A leucine in a surface loop, flanked by an asparagine and a nearby lysine, marks the binding site on UPF0102 protein CME36_08435 from Hahellaceae. Isoleucines on neighbouring strands extend it into a hydrophobic patch with a polar rim. None of the binders here has been made or assayed, so every structure and binding effect is a prediction.

Target sequence: MAHNAEIGTSYERMAADHLRRSGLQIIEHNFRSRSGEIDLICIDQTTIVFVEVKMRSSDSFGGPAAAVTGAKQAKIKRCASFYLTMKNLHRCNCRFDVVAILDAGENPRIEWIQNAF

Starting minibinder, 74 residues: SINFEPHFKDQRDQLEALKMLAELEYMLEQGASREEAIAQKDKIVAHMKEHGAEDQVDEFEKEFAKALAKAEAQ

Predicted starting complex, target first:
């Protein structure tokens, strides 16, 4: 059916739609740098929001499974710093959110964790 | 999407430009009319002229025209 890249795009699209409905504007998809990558970059009023999208295949939704490892956090933060400098936004407030999605077929469950790390 | 990177000296102006550009891209994805898309593009151009990015207007308008044509072909 769909290969892994298309599946990942579907979950990122679900996360983006959820965030838009919550009032965020999506300004970047899948931003990459030498240091790492960021799934979504958004603006919430005057705050730059860096979003990691996590998919879960189990029903332990909302628990430790939504956590991002310290190593992954460090990569995301380095990539975000590069993005902010490149876009001349380095003095703006920013935050790091996680959107965790449990694939429940017709009713996917989405948890948006603000200031997750 | 519109292949354009705005560059403003003032961070508030940069942030506002990115917000307006994101809205324009979303409008094109959702099938906004040509007139609606041009109106949003003109707001971005006005912002560029007012805030020291006038030298970027020609490039932005070229990239907008490409994106609009692509959206209309679908």
């Amino acid at each position: 059916m769909a290969h892994n890249a298309e599946i990942g795009t579907s979950y990122e699209r679900m996360a983006a739609d959820h965030l838009r409905r919550s009032g965020l504007q999506i300004i970047e998809h899948n931003f990459r740098s030498r240091s790492g990558e960021i799934d979504l970059i958004c603006i919430d009023q005057t705050t730059i929001v860096f979003v990691e999208v996590k998919m879960r295949s189990s029903d332990s939704f909302g628990g430790p499974a939504a956590a991002v490892t310290g190593a992954k956090q460090a990569k995301i933060k380095r990539c975000a710093s590069f993005y902010l400098t490149m876009k001349n936004l380095h003095r703006c407030n920013c935050r790091f959110d996680v959107v965790a999605i449990l694939d429940a077929g017709e009713n996917p469950r989405i948890e948006w964790i603000q200031n997750a790390f | 999407s519109i292949n354009f990177e705005p560059h403003f000296k003032d961070q508030r102006d940069q942030l506002e430009a990115l917000k307006m550009l994101a809205e324009l891209e979303y409008m094109l994805e959702q099938g906004a009319s040509r007139e609606e898309a041009i109106a949003q593009k003109d707001k971005i151009v006005a912002h560029m002229k007012e805030h020291g990015a006038e030298d970027q207007v020609d490039e932005f308008e070229k990239e907008f025209a490409k994106a609009l044509a692509k959206a209309e072909a679908q």

The binder meets this site with its N-terminal loop and first helix. In the loop, E5 forms a salt bridge with target K87, while F8 and K9 make backbone hydrogen bonds to target N88. Along the helix, Q11, Q14 and L18 surround target L89, L15 and K19 reach target I43, A22 meets target I27, and Y26 lies against target R20. Each candidate is made from and compared with the parent sequence, the best design so far.

## Candidate 1: F8Y+Y26V

Binding-wise, the F8Y+Y26V variant is predicted to be impaired. Binder Y8 keeps the backbone hydrogen bond to target N88, but V26 only grazes target R20. A tyrosine ring can lie along an arginine side chain, and valine probably lacks the reach, though the edits are not separated.

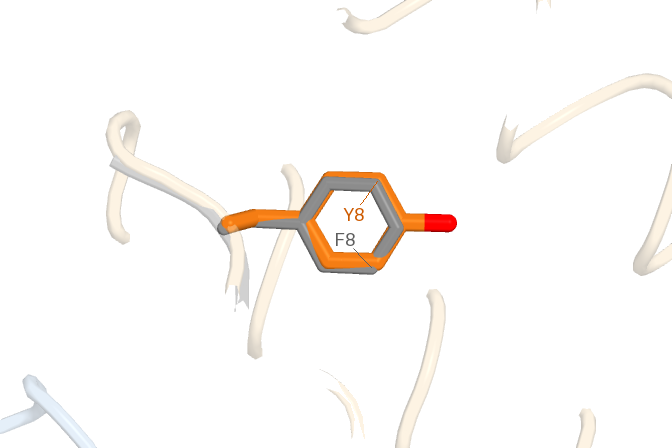
F8Y, with no target residue near enough to draw; close-ups show old side chains in gray, new ones in orange and target residues in blue. The close-ups each come from a single predicted structure, whose polar contacts are dashed; the discussion ignores those that don't recur across predictions.

## Candidate 2: L18D+Y26L

L18D+Y26L within the binding region is predicted to strongly disfavor binding. No reliable pose emerges. Binder L18 rests against target L89 in the parent sequence, so aspartate would bring charge to a hydrophobic surface. The ring beside target R20 is also gone.

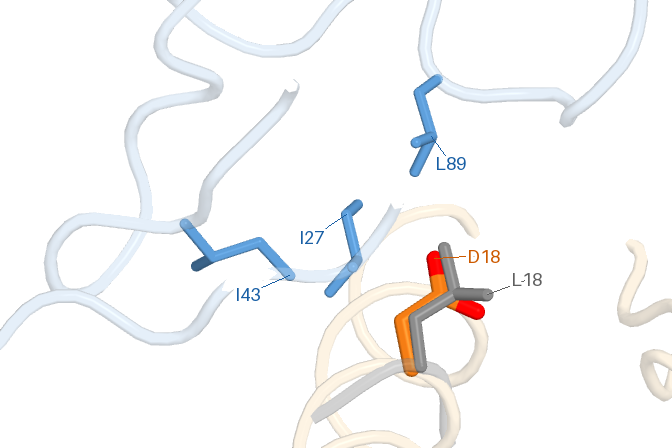
L18D laid onto the parent pose, with target I27, I43 and L89.

## Candidate 3: Q11P+E29D

As a result of Q11P+E29D, predicted affinity toward the target is gained. Binder Q11 lies against target N88, L89 and R91 and hydrogen-bonds to the H90 and R91 backbone. P11 merely brushes target N88, L89 and C92, and the pose shifts. Binder position 29 has no lasting contact either way.

Thinner contacts do not explain the gain. Proline often suits the start of a helix and may steady this one. Both edits enter the parent sequence.

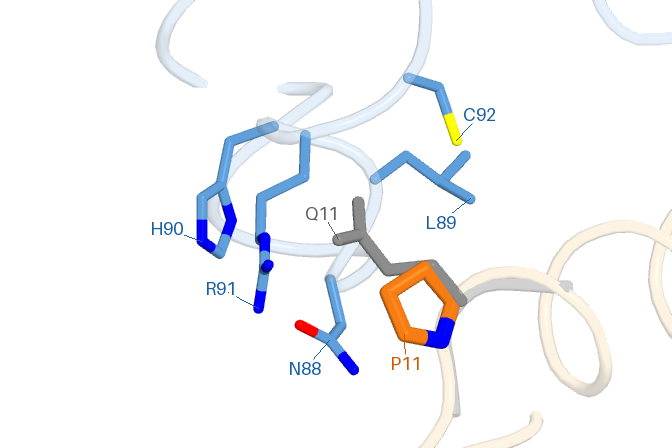
Q11P beside target N88, L89, H90, R91 and C92.

## Candidate 4: F8Y+Q14N

Due to F8Y+Q14N, the modelled interaction is severely undermined. Binder Y8 retains the backbone bond to target N88. N14 still hydrogen-bonds to the backbone of target K87 but loses glutamine's packing against K87 and L89, suggesting that reach matters here.

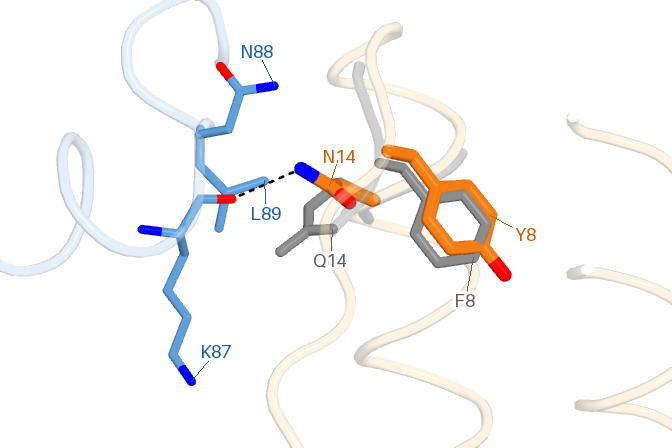
Q14N and F8Y with target K87, N88 and L89.

## Candidate 5: L18M+A22I

Variant L18M+A22I, modelled against the target, shows a large loss in affinity. Binder M18 still meets target L89, and I22 covers target Q25 as well as I27. The pose shifts, bringing binder L15 onto target C92 and ending Q14's packing against target K87. Extra bulk at 22 may push the helix out of place.

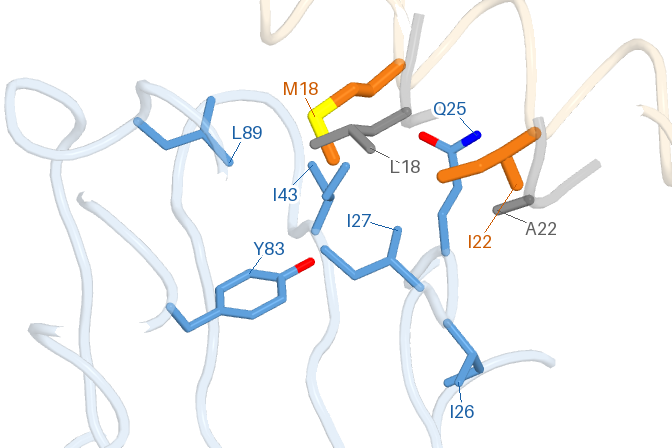
A22I and L18M with target Q25, I27, I43, Y83 and L89.

## Candidate 6: Q14I+L15E

Binding-wise, the Q14I+L15E variant is predicted to be badly impaired. Its placement is uncertain. Binder L15 sits among target I43, T46 and L89, where burying a glutamate should be costly. Isoleucine at 14 also cannot supply a side-chain hydrogen bond to target K87.

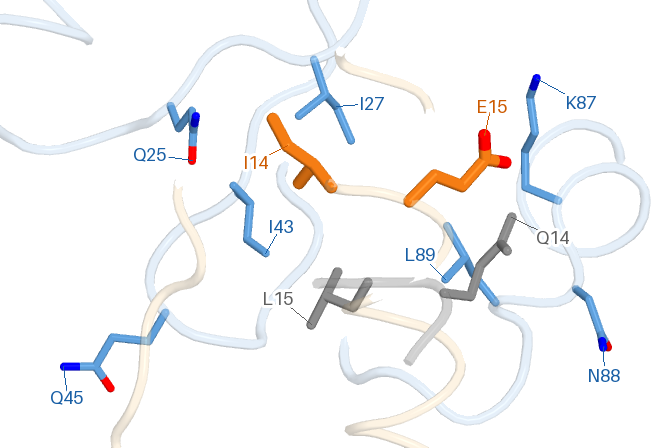
L15E and Q14I with target I43, Q45, K87, N88 and L89.

## Candidate 7: E5T+H7L

E5T+H7L in the binder's loop is expected to strongly disfavor binding. The binder adopts a different pose, with T5 against target Q45 and T46 and its salt bridge to target K87 gone. Neither residue at binder position 7 holds a contact, so the missing charge is the likelier cause.

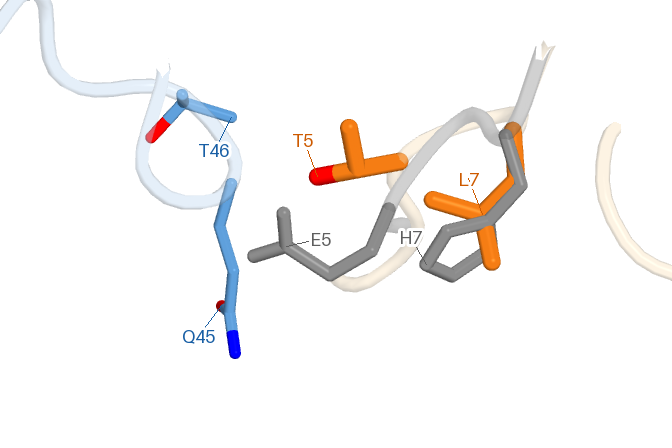
E5T and H7L near target Q45 and T46, with the old binder laid onto the new pose.

## Candidate 8: R12K+Q14N

As a result of R12K+Q14N, computed affinity is lost. Binder position 12 makes no persistent contact before or after. N14 gives up the hydrogen bond and packing of Q14 and only skims target K87, N88 and L89. As in candidate 4, asparagine appears too short.

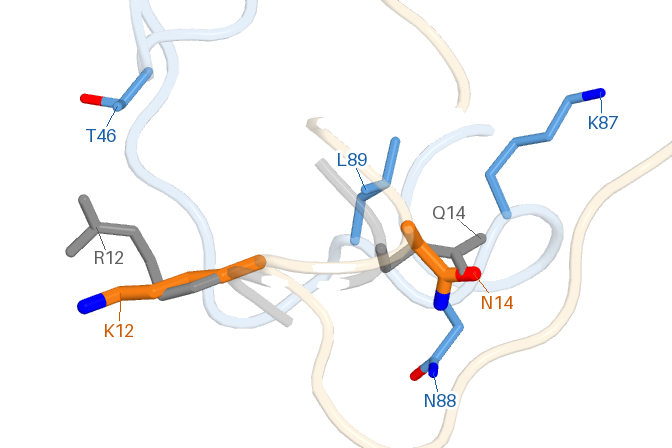
Q14N and R12K with target T46, K87, N88 and L89.

## Candidate 9: Q14A+L15F+L18F

Due to Q14A+L15F+L18F, the predicted interaction is greatly undermined. No dependable arrangement is found. All three binder positions contact target L89 in the parent sequence. Alanine removes most of one side chain, while the rigid rings may crowd a surface that accommodates leucines.

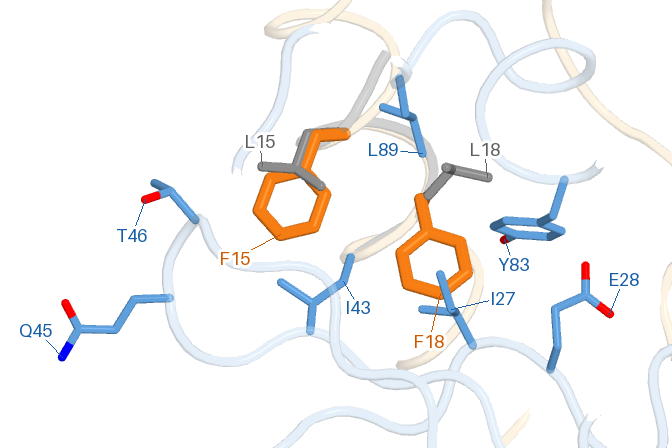
L18F and L15F laid onto the parent pose, with target I27, I43, T46, Y83 and L89.

## Candidate 10: E5R+P11V+A22M

Variant E5R+P11V+A22M, modelled against the target, gives a steep loss in affinity. The pose is unresolved. Binder R5 would set a positive charge beside target K87, its former salt-bridge partner. The proline also goes, and M22 adds bulk facing target I27, so the cause may be shared.

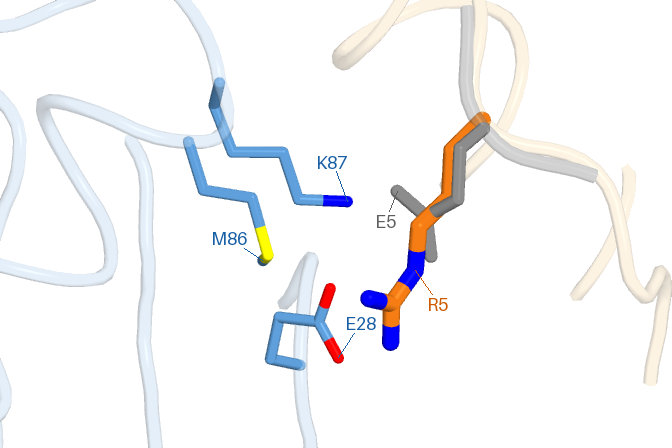
E5R laid onto the parent pose, with target E28, M86 and K87.

## Candidate 11: F8S+P11R

Binding-wise, the F8S+P11R variant is computed to be heavily impaired. Binder R11 reaches target C92 but lies near the like-charged R91. The pose shifts, and binder S8 and K9 lose their backbone bonds to target N88. Binder E5's salt bridge and Q14's packing with target K87 also disappear. Repulsion, a floppier loop or both could be responsible.

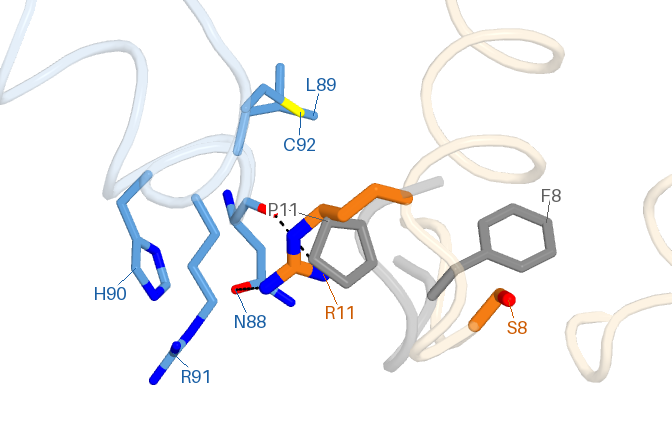
P11R and F8S with target N88, L89, H90, R91 and C92.

## Candidate 12: E5D+R12I+L18Y

E5D+R12I+L18Y is predicted to disfavor binding to the target. Binder D5 keeps the salt bridge to target K87 without E5's closeness to the like-charged target E28, and I12 makes no stable contact. Binder Y18 spreads over target K87 and L89. In the shifted pose, binder L15 gains target I48, but Q14 loses its hydrogen bond and packing with K87. The ring may be displacing Q14.

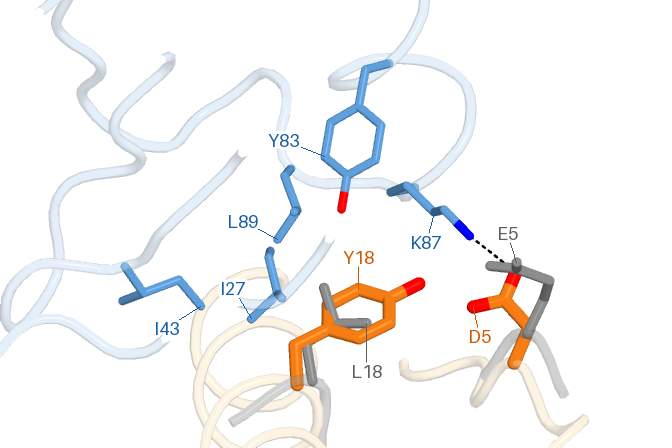
L18Y and E5D with target I27, I43, Y83, K87 and L89.

## Candidate 13: D10N+K19M

As a result of D10N+K19M, much of the predicted affinity is lost. The binder cannot be placed with confidence. Its D10 has only glancing contact with target N88, whereas K19 lies along target Q25 and I43 and hydrogen-bonds with Q25 and the Q45 backbone. Methionine offers similar length but lacks the amine, plausibly the greater change.

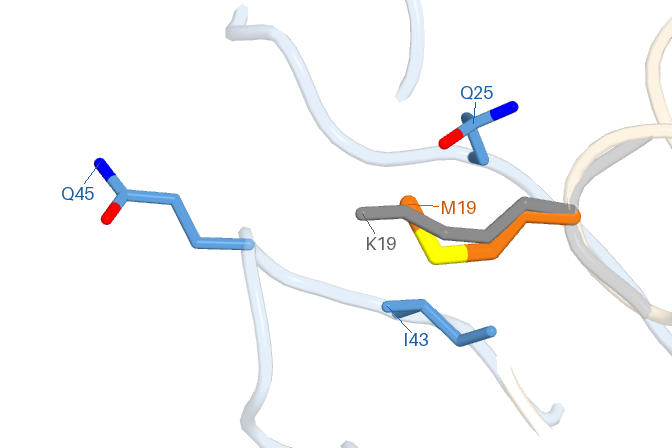
K19M laid onto the parent pose, with target Q25, I43 and Q45.

## Candidate 14: F8L+K19E

Due to F8L+K19E, the interaction is expected to be sharply undermined. No convincing pose forms. Glutamate at binder position 19 cannot donate a hydrogen bond to the backbone of target Q45. Losing the ring at binder position 8 might also unsettle the loop beside target N88.

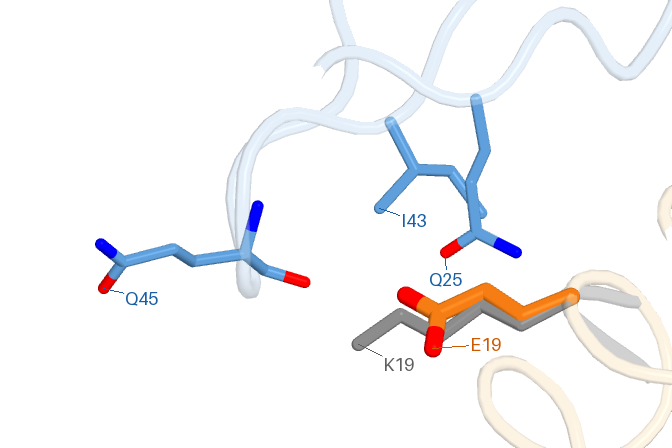
K19E laid onto the parent pose, with target Q25, I43 and Q45.

## Candidate 15: P11R+L18R+K19Q

Variant P11R+L18R+K19Q, modelled against the target, shows a major loss in affinity. Its position on the target is undetermined. The binder's new arginines would bring positive charge toward target R91 and K87, one replacing the leucine against target L89. Q19 is shorter than lysine and uncharged. Any of these could contribute.

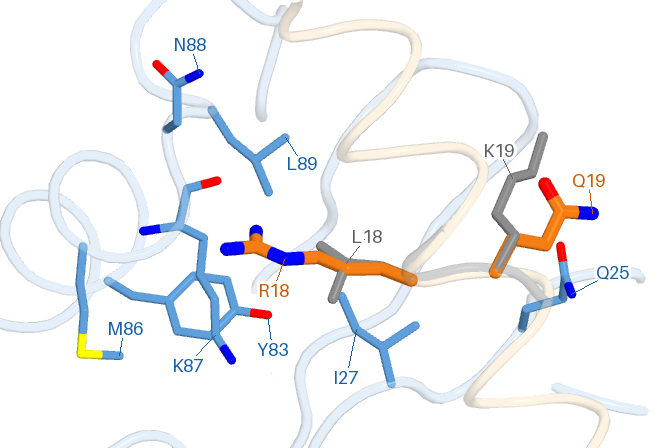
K19Q and L18R laid onto the parent pose, with target Q25, I27, Y83, K87 and L89.

## Candidate 16: F8H+P11A

Binding-wise, the F8H+P11A variant is predicted to be essentially unchanged. Binder H8 preserves the backbone bond to target N88, and A11 touches the same loop lightly, much as proline does. The pose shifts, with binder L15 gaining target I48 and Q14 losing its packing against target K87. Small size may matter more at 11 than proline itself. The parent sequence stays.

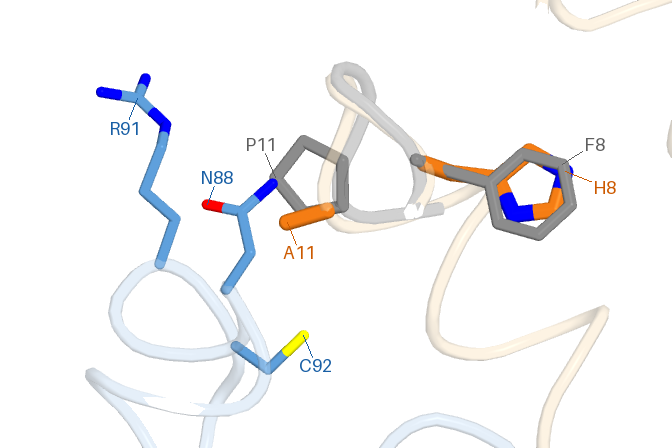
P11A and F8H with target N88, R91 and C92.

## Candidate 17: S1Q+L15I

S1Q+L15I is predicted to favor binding to the target. Binder I15 keeps leucine's contacts with target I43, T46 and L89 and adds C92. As the pose shifts, binder K19 settles against target Q45, while Q14 stops packing against target K87. Binder position 1 has no regular partner, so a better fit of the branched isoleucine is the likely explanation. Both edits are carried forward.

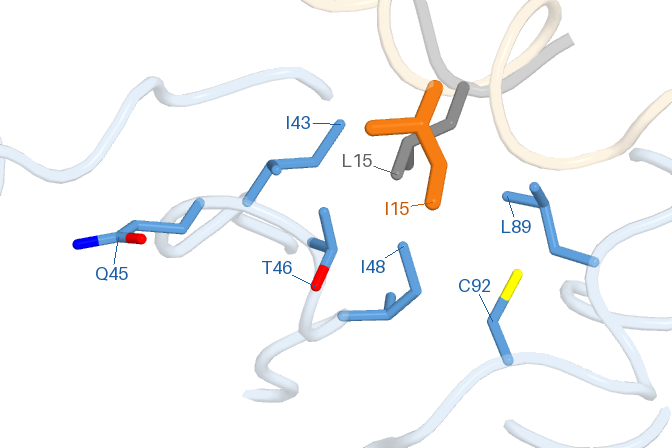
L15I among target I43, Q45, T46, I48, L89 and C92.

## Candidate 18: K9P+P11Q

As a result of K9P+P11Q, modelled affinity is lost. Binder position 9 stays in faint contact with target N88. The restored Q11 presses against target N88, L89, R91 and C92 and hydrogen-bonds to the R91 backbone. These richer contacts do not explain the loss, which may reflect how moving the proline reshapes the binder's loop and helix start.

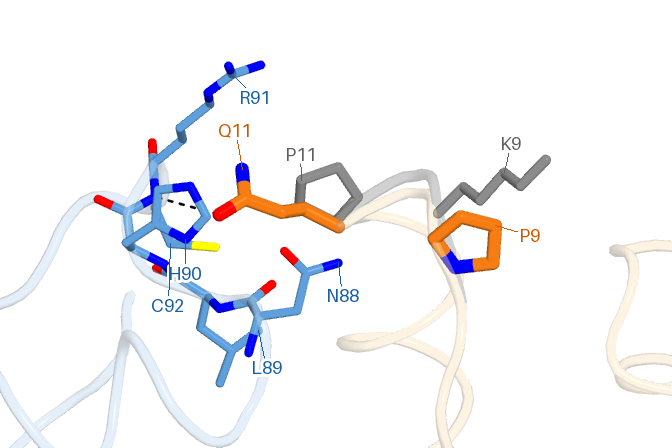
P11Q and K9P with target N88, L89, H90, R91 and C92.

## Candidate 19: E5D+Q14M+E25D

Due to E5D+Q14M+E25D, the predicted interaction is reinforced. Binder D5 keeps the salt bridge to target K87, and position 25 remains without a steady contact. M14 gives up glutamine's hydrogen bond to the K87 backbone but lies against both target K87 and L89. A long, flexible, nonpolar chain plausibly suits the leucine and the lysine's hydrocarbon stem, though its effect is not isolated. All three edits are kept.

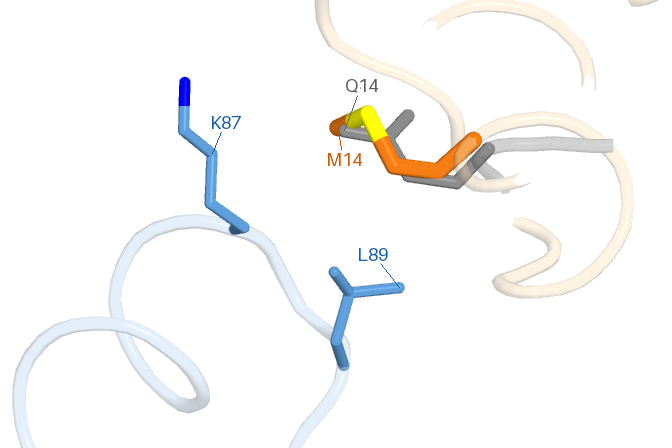
Q14M against target K87 and L89.

## What the target wants

Candidate 19 is the best design overall, predicted to bind far better than the start and with a confidently modelled interface. It carries S1Q+E5D+Q11P+Q14M+L15I+E25D+E29D.

Final sequence: QINFDPHFKDPRDMIEALKMLAELDYMLDQGASREEAIAQKDKIVAHMKEHGAEDQVDEFEKEFAKALAKAEAQ

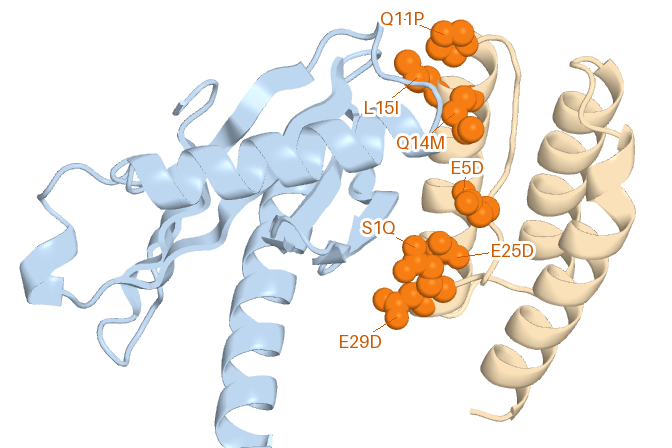
The final complex, with the target pale blue, the binder pale orange and side chains that differ from the start as orange spheres.

The predictions favor an aliphatic centre on the binder's first helix. That means a long, unbranched M14 over target K87 and L89, I15 among target I43, T46, L89 and C92, and L18 and a small A22 against target I27, where L18 ends up after starting on L89.

Around this centre, they favor an acid at binder position 5 for target K87, lysine at 19 for target Q25, I43 and Q45, and tyrosine at 26 for target R20. The binder's loop should present its backbone to target N88, as K9 does, with a ring retained at 8 and proline or perhaps alanine at 11.

They disfavor charge or aromatic rings at binder positions 15 and 18, short side chains at 14, bulk at 22, arginine at 5 or 11, and replacing K19. Because every candidate combines edits, these preferences remain inferences.